The surface this binder covered ran from an exposed strand of the target, across the face of a neighboring helix, to the N-terminal tail. The target was a cyanobacterial ribonuclease H, and the binder a miniprotein of 68 residues.

Here is the target: MTKIQSSDLSPNPTKITTIYTDGACSGNPGAGGWGVVINFSDGSRRELRGRKAFTTNNQMELEGAIAGLRFWQELDPDQSVKLFTDSKYVIDGITKWIKGWKQNNWRTASKQPVKNQELWQILDQLNSAKVSWHWVQGHSGDQDNERCDAIARDQISRL

And the starting binder: MVLSEEEAKELLEELEEELRRRGIEYKVVKRPGSILVFIFDSKNLHIIFLMKINGGYQIVEVSESENR

A model of the two together, with the target as the first chain:
């Protein structure tokens, strides 16, 4: 039991309540970035970010979700969390398509490897009944989604 | 930057040695695919997060939100 409790991050007990993620790419493929906003029950927030010089938009969307869930898993794995993204690719993949991919040894109906299989396998291992997945409409005024988009674009600018 | 497994190990060893030398409290949590270092500086908690994807470790920048 080497887990760090979320209470180690503040003097009062607190937990991660929501995760927002977004990915962006300049060109597809091209320079990419992702951003994550982590909200805690005490109102505090943390941001995660990363960039990659040559990638795709869908890869950045997946990497952001992975980073957010890995961070959550190390802090509050016994608590439920809500994950929000404007990526229908991420939402549909993890909630709908992944069952069929696993049943078909990660091949499409045309027997081609499923794109981004390794990232999907990582996300699947992080997923559980404790994670609820929520789509948000991009560019609709949701502050946390917009912050993730801004983080992702800023990461691209640093390349 | 992408770090090999050995480079990540060396970075972590160097970081831990420096933190111990400076008397800074820290905790390291290792899992398959992630390494988190929690550094308890007198005023703040710093988190270094190494995330492994496709055989290499990437440094994930972690910050507190300054304003909504």
């Amino acid at each position: 039991m080497t887990k760090i409790q979320s209470s180690d991050l503040s003097p009062n007990p607190t937990k991660i309540t929501t995760i927002y993620t977004d990915g962006a790419c300049s060109g597809n493929p091209g320079a990419g970035g992702w951003g994550v906003v982590i909200n805690f029950s005490d109102g505090s927030r943390r941001e995660l970010r990363g960039r990659k010089a040559f990638t795709t938009n869908n890869q950045m969307e997946l990497e952001g979700a992975i980073a957010g869930l890995r961070f959550w898993q190390e802090l509050d794995p016994d608590q439920s969390v809500k994950l929000f993204t404007d990526s229908k690719y991420v939402i549909d993949g993890i909630t709908k398509w992944i069952k069929g991919w696993k049943q078909n040894n990660w091949r499409t109906a045309s027997k081609q490897p499923v794109k981004n299989q390794e990232l999907w396998q990582i996300l699947d291992q992080l997923n559980s009944a404790k994670v609820s997945w929520h789509w948000v409409q991009g560019h609709s005024g949701d502050q946390d989604n917009e912050r993730c988009d801004a983080i992702a674009r800023d990461q691209i600018s640093r390349l | 930057m992408v770090l090999s497994e050995e480079e990540a190990k060396e970075l972590l060893e160097e970081l831990e040695e420096e933190l111990r030398r400076r008397g800074i409290e820290y905790k390291v949590v290792k899992r398959p695919g992630s390494i988190l270092v929690f550094i308890f500086d007198s005023k703040n908690l710093h988190i270094i997060f190494l995330m492994k994807i496709n055989g290499g470790y990437q440094i994930v920048e972690v910050s507190e939100s300054e304003n909504r």

The binder's fourth strand paired with the target's strand from Arg45 to Arg49, while its other strands lay against the helix bearing the target's Arg70, Phe71 and Glu74. Every structure and binding outcome here came from computational prediction, and none was measured in an assay. Each mutant carried one swap and was compared with the template, the best design up to that point.

We began with K27M, in the binder's first strand, where Lys27 rested on the target's Ile4. The prediction suggested poorer binding. Methionine still reached Ile4, so the contacts did not explain the loss, though the missing positive charge may have mattered.

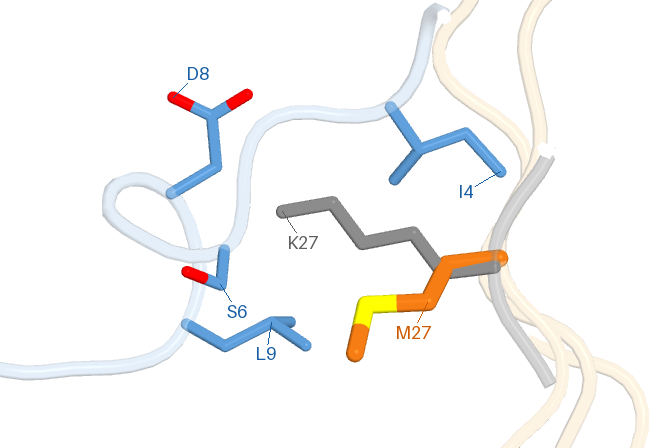
K27M near the target's Ile4, Ser6, Asp8 and Leu9, with the old side chain gray, the new one orange and target residues blue. These views use one predicted model apiece and draw its polar contacts as dashes; the text goes by what most predictions agree on, which may be fewer bonds.

L36F changed a second-strand leucine that lay against the target's Phe71 and Glu74. Here predicted binding improved, and the mutant became the template. Phenylalanine kept both partners, while the binder's Val29 and Phe38 gained contact with Glu74, and its Arg31 traded packing there for the target's Met1. A broad, flat ring probably covered this part of the helix better.

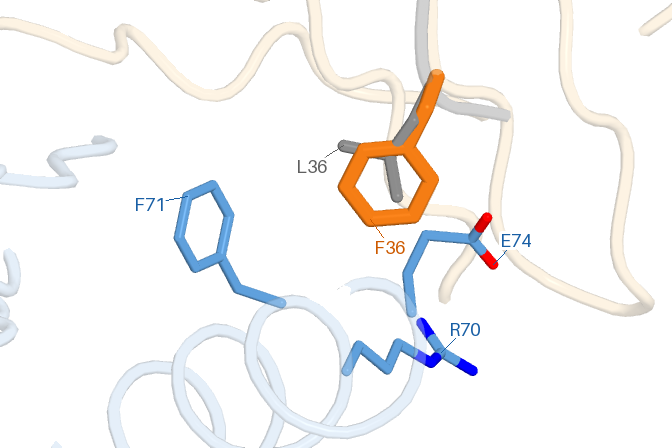
L36F with the target's Arg70, Phe71 and Glu74.

K27R returned to the lysine on the target's Ile4. Following this swap, the modelled complex showed essentially unchanged binding. Arginine touched both Ile4 and Met1, while the binder's Asn54 lost a hydrogen bond to the target's Glu118. We kept lysine.

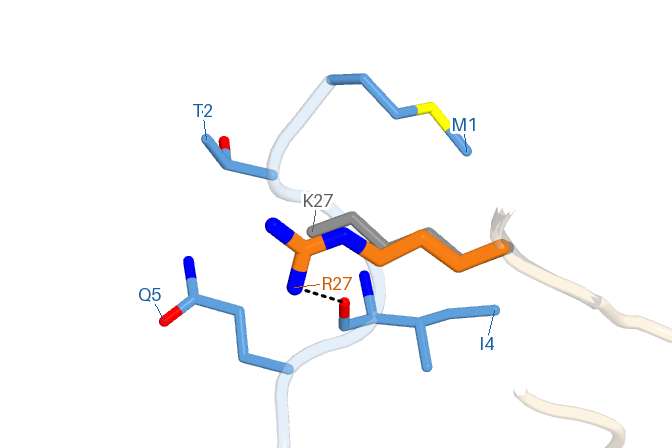
K27R with the target's Met1, Thr2, Ile4 and Gln5.

V29S replaced a first-strand valine that now leaned on the target's Glu74. It was predicted to make a tighter binder, and the template took on Ser29 alongside Phe36. Serine hydrogen-bonded to Glu74, and the binder's Arg31 let go of the target's Met1. A hydroxyl was presumably a better neighbor for a carboxylate than valine's methyl groups.

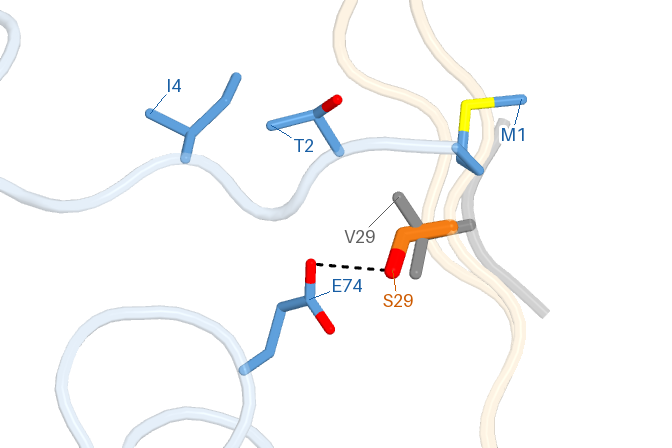
V29S with the target's Met1, Thr2, Ile4 and Glu74.

N54L altered a loop asparagine that by now only grazed the target's Glu118. When we put it in, computed affinity held. Leucine settled against the target's Glu118 and Leu119, but extra packing at this edge apparently added little, and the template stayed.

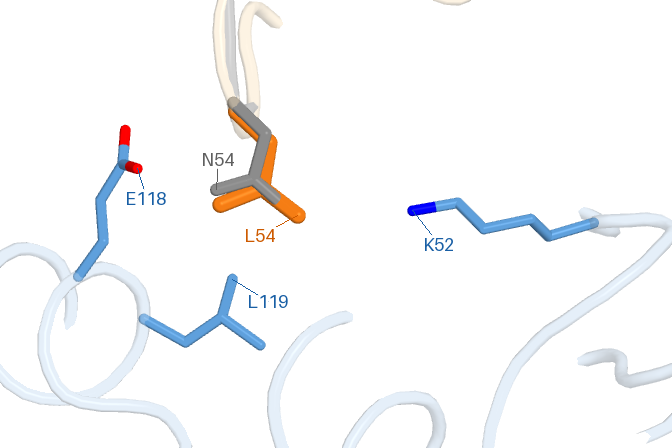
N54L with the target's Lys52, Glu118 and Leu119.

K27R came up again in the updated template, where Lys27 still touched the target's Ile4. Modelling suggested about the same binding, so lysine remained. Arginine this time contacted only Ile4. Since methionine had fared worse, a long, positive side chain seemed to be what suited the position.

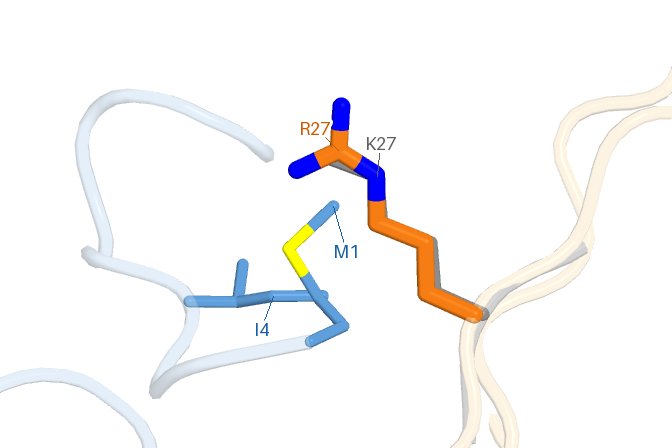
K27R with the target's Met1 and Ile4.

E25P changed a loop glutamate with no lasting target contact. Predicted binding was largely unaffected, and the swap was left behind. Proline brushed the target's Ile4 and Leu9, and the binder's Phe40 picked up Leu9, contacts perhaps too peripheral to matter.

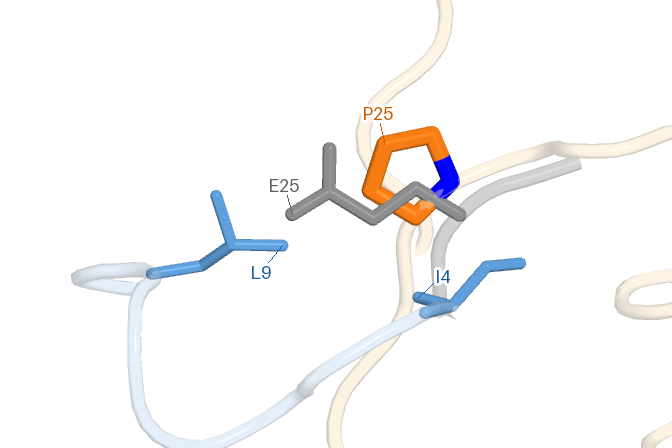
E25P with the target's Ile4 and Leu9.

F36L put leucine back in place of the ring on the target's Phe71 and Glu74. The modelled complex showed impaired binding. Leucine kept both partners, but the binder's Phe38 gave up the target's Glu74 and gained Leu9. Farther off, the binder's Gln58 lost its hydrogen bond to the target's Glu63, and its Val60 lost the target's Leu48. The ring thus appeared useful with either valine or serine at position 29.

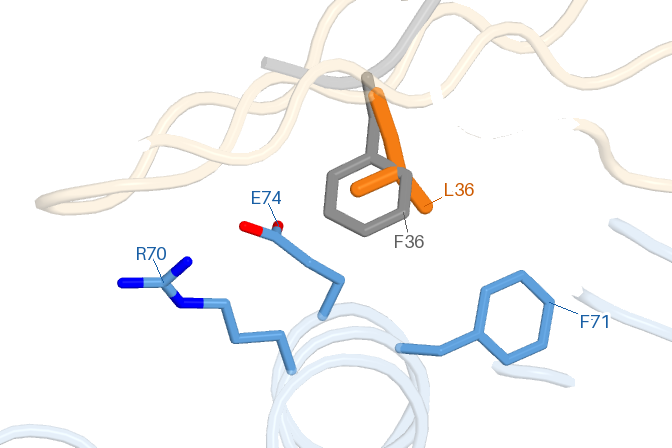
F36L with the target's Arg70, Phe71 and Glu74.

G33D added a side chain to a loop glycine whose backbone hydrogen-bonded to the target's Arg70. The mutant was predicted to bind neither more tightly nor more loosely, and glycine stayed. Aspartate packed and formed a salt bridge with Arg70, and the binder's Phe38 gained the target's Leu9. The bridge may simply have compensated for the backbone bond it replaced.

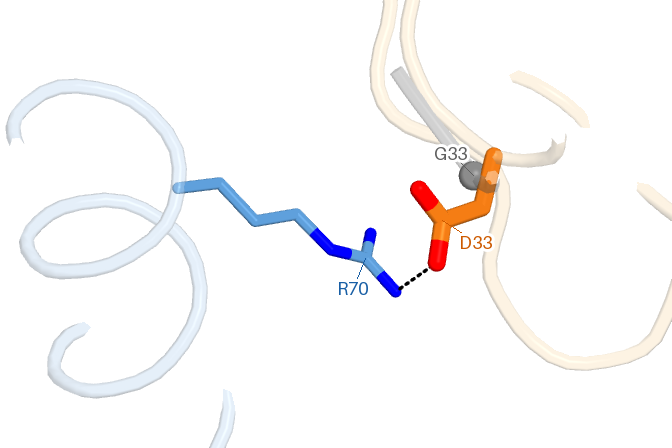
G33D with the target's Arg70.

F36I tried a branched side chain in place of the ring lying on the target's Phe71 and Glu74. With it, computed affinity fell. Isoleucine touched the same pair, but the binder's Phe38 again exchanged the target's Glu74 for Leu9. Hydrophobicity alone was apparently not enough, and the ring may have helped position its neighbor.

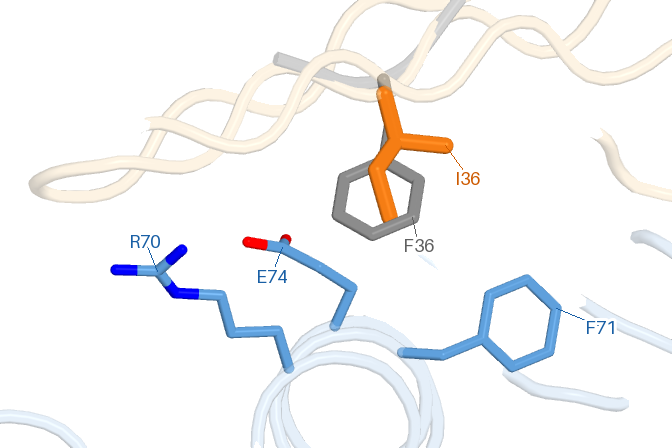
F36I with the target's Arg70, Phe71 and Glu74.

F38Y modified that second-strand neighbor, which touched the target's Ile4, Glu74 and Leu75. The prediction pointed to similar binding, so the template stood. Tyrosine hydrogen-bonded to Glu74 and reached the target's Leu9, but left Ile4 and Leu75. The binder's Arg31 also bonded to the backbone of Glu74. Polar gains and packing losses plausibly cancelled.

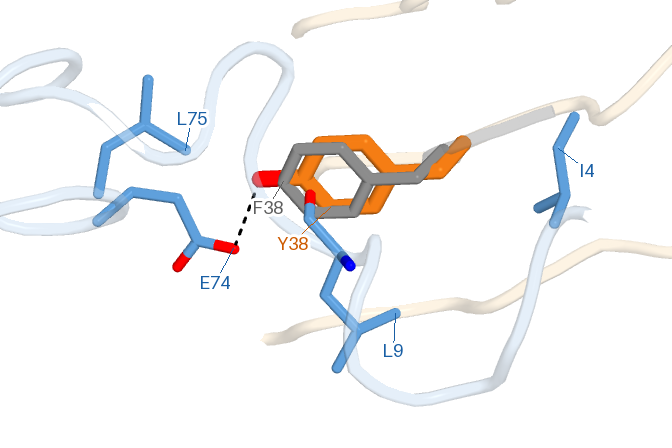
F38Y with the target's Ile4, Leu9, Glu74 and Leu75.

N54D revisited the asparagine at the fringe of the target's Glu118. Modelled binding hardly moved, and asparagine was retained. Aspartate made a salt bridge with the target's Lys52, but also sat near its Glu63 and Glu118, so attraction and repulsion may have balanced.

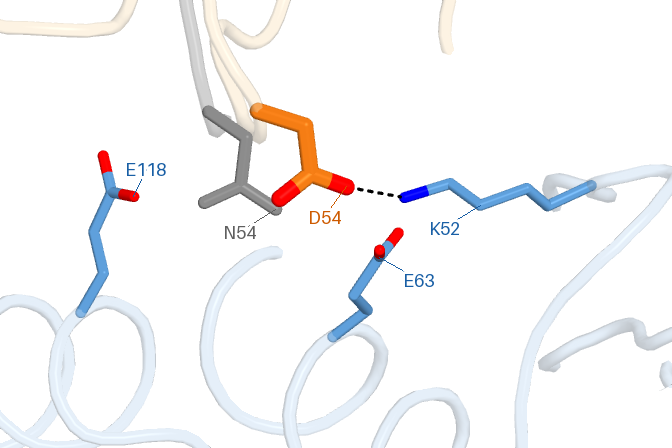
N54D with the target's Lys52, Glu63 and Glu118.

I53E put a charge in the third strand, where isoleucine nestled against the target's Glu63 and Leu119. The complex showed severely impaired predicted binding. Glutamate abandoned both partners and only skimmed the target's Lys52. The binder's Gly33 and Lys52 lost their backbone hydrogen bonds to the target's Arg70, though its Ser34 gained a bond there, and its Gln58 released Glu63. A carboxylate between an acid and a leucine was probably unwelcome enough to disturb the surrounding interface.

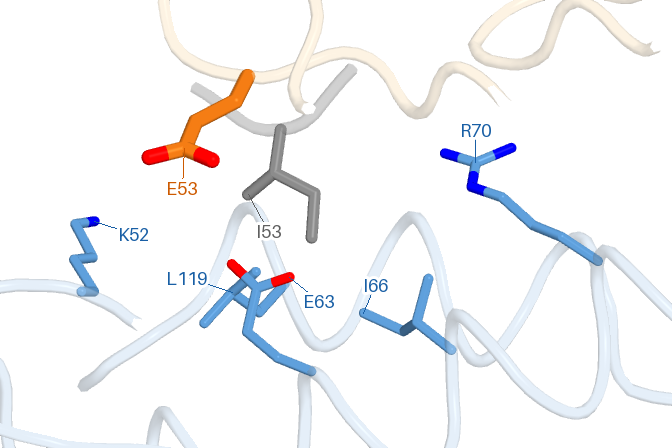
I53E with the target's Lys52, Glu63, Ile66, Arg70 and Leu119.

E64P removed a fourth-strand glutamate that packed and formed a salt bridge with the target's Arg46. The mutant was expected to bind about as tightly as the template, which we kept. Proline made only glancing contact with the target's Arg45 and Arg46, suggesting that the bridge had contributed little.

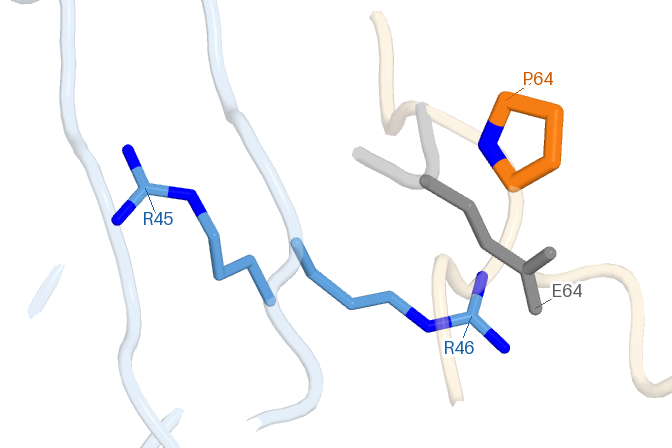
E64P with the target's Arg45 and Arg46.

F36Y added a hydroxyl to the ring on the target's Phe71 and Glu74. When it went in, predicted affinity dropped. Tyrosine kept both contacts and even hydrogen-bonded to the backbone of the target's Arg70 and Phe71, so the contacts alone did not account for this. Perhaps those bonds failed to repay the cost of pulling the hydroxyl out of water.

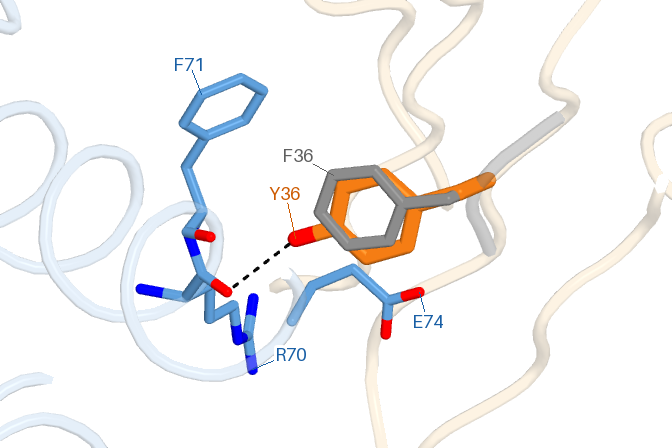
F36Y with the target's Arg70, Phe71 and Glu74.

E66D shortened a glutamate near the binder's C-terminus that just reached the target's Arg45. Modelling suggested no real change in binding, and the swap was not kept. Aspartate had no persistent target contact, and the binder's Ser65 stopped packing against the target's Glu47. Both losses were apparently minor.

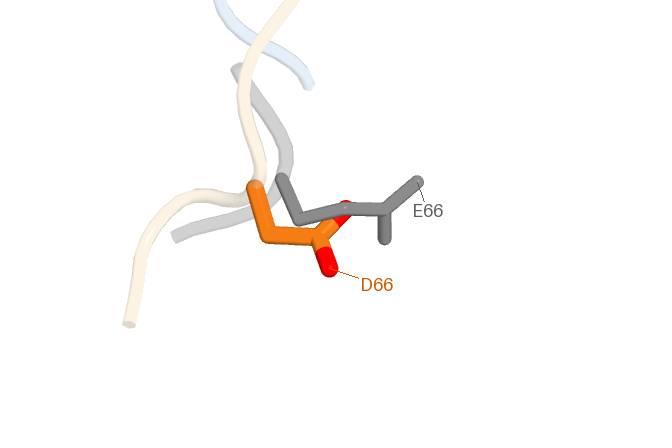
E66D, with no target residue close enough to be drawn.

The best design overall carried L36F and V29S. It was predicted to bind far better than the start, with a confidently modelled interface.

Its sequence was: MVLSEEEAKELLEELEEELRRRGIEYKVSKRPGSIFVFIFDSKNLHIIFLMKINGGYQIVEVSESENR

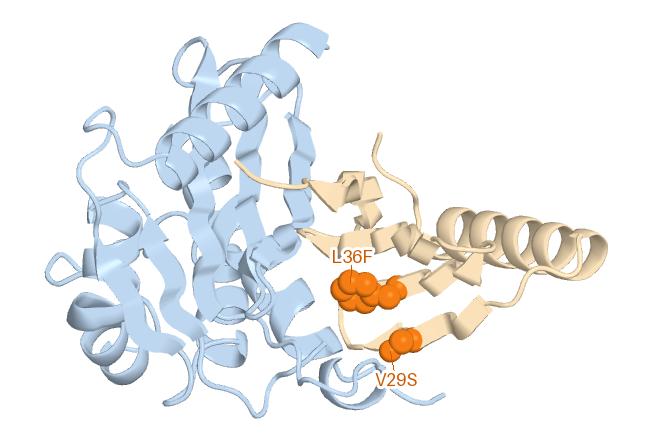
The final complex, with the target pale blue, the binder pale orange and the side chains that differ from the start as orange spheres.

So what did this target want? The predictions favored phenylalanine at binder position 36, over the target's Phe71 and Glu74, and a small hydrogen-bond donor at 29, facing Glu74. They preferred lysine or arginine at 27, took either phenylalanine or tyrosine at 38, and favored keeping the nonpolar Ile53 against the target's Glu63 and Leu119.

The modelled interface also rested on the binder's Ile47, Phe49 and Met51 along the helix, its Val60 and Val62 on the target's Leu48, and backbone pairing through its Glu61, Ser63 and Ser65, although none of these was varied. The swaps tried at 25, 33, 54, 64 and 66 made little predicted difference, even when they added a salt bridge. What the predictions disfavored was methionine at 27, leucine, isoleucine or tyrosine at 36, and above all glutamate at 53.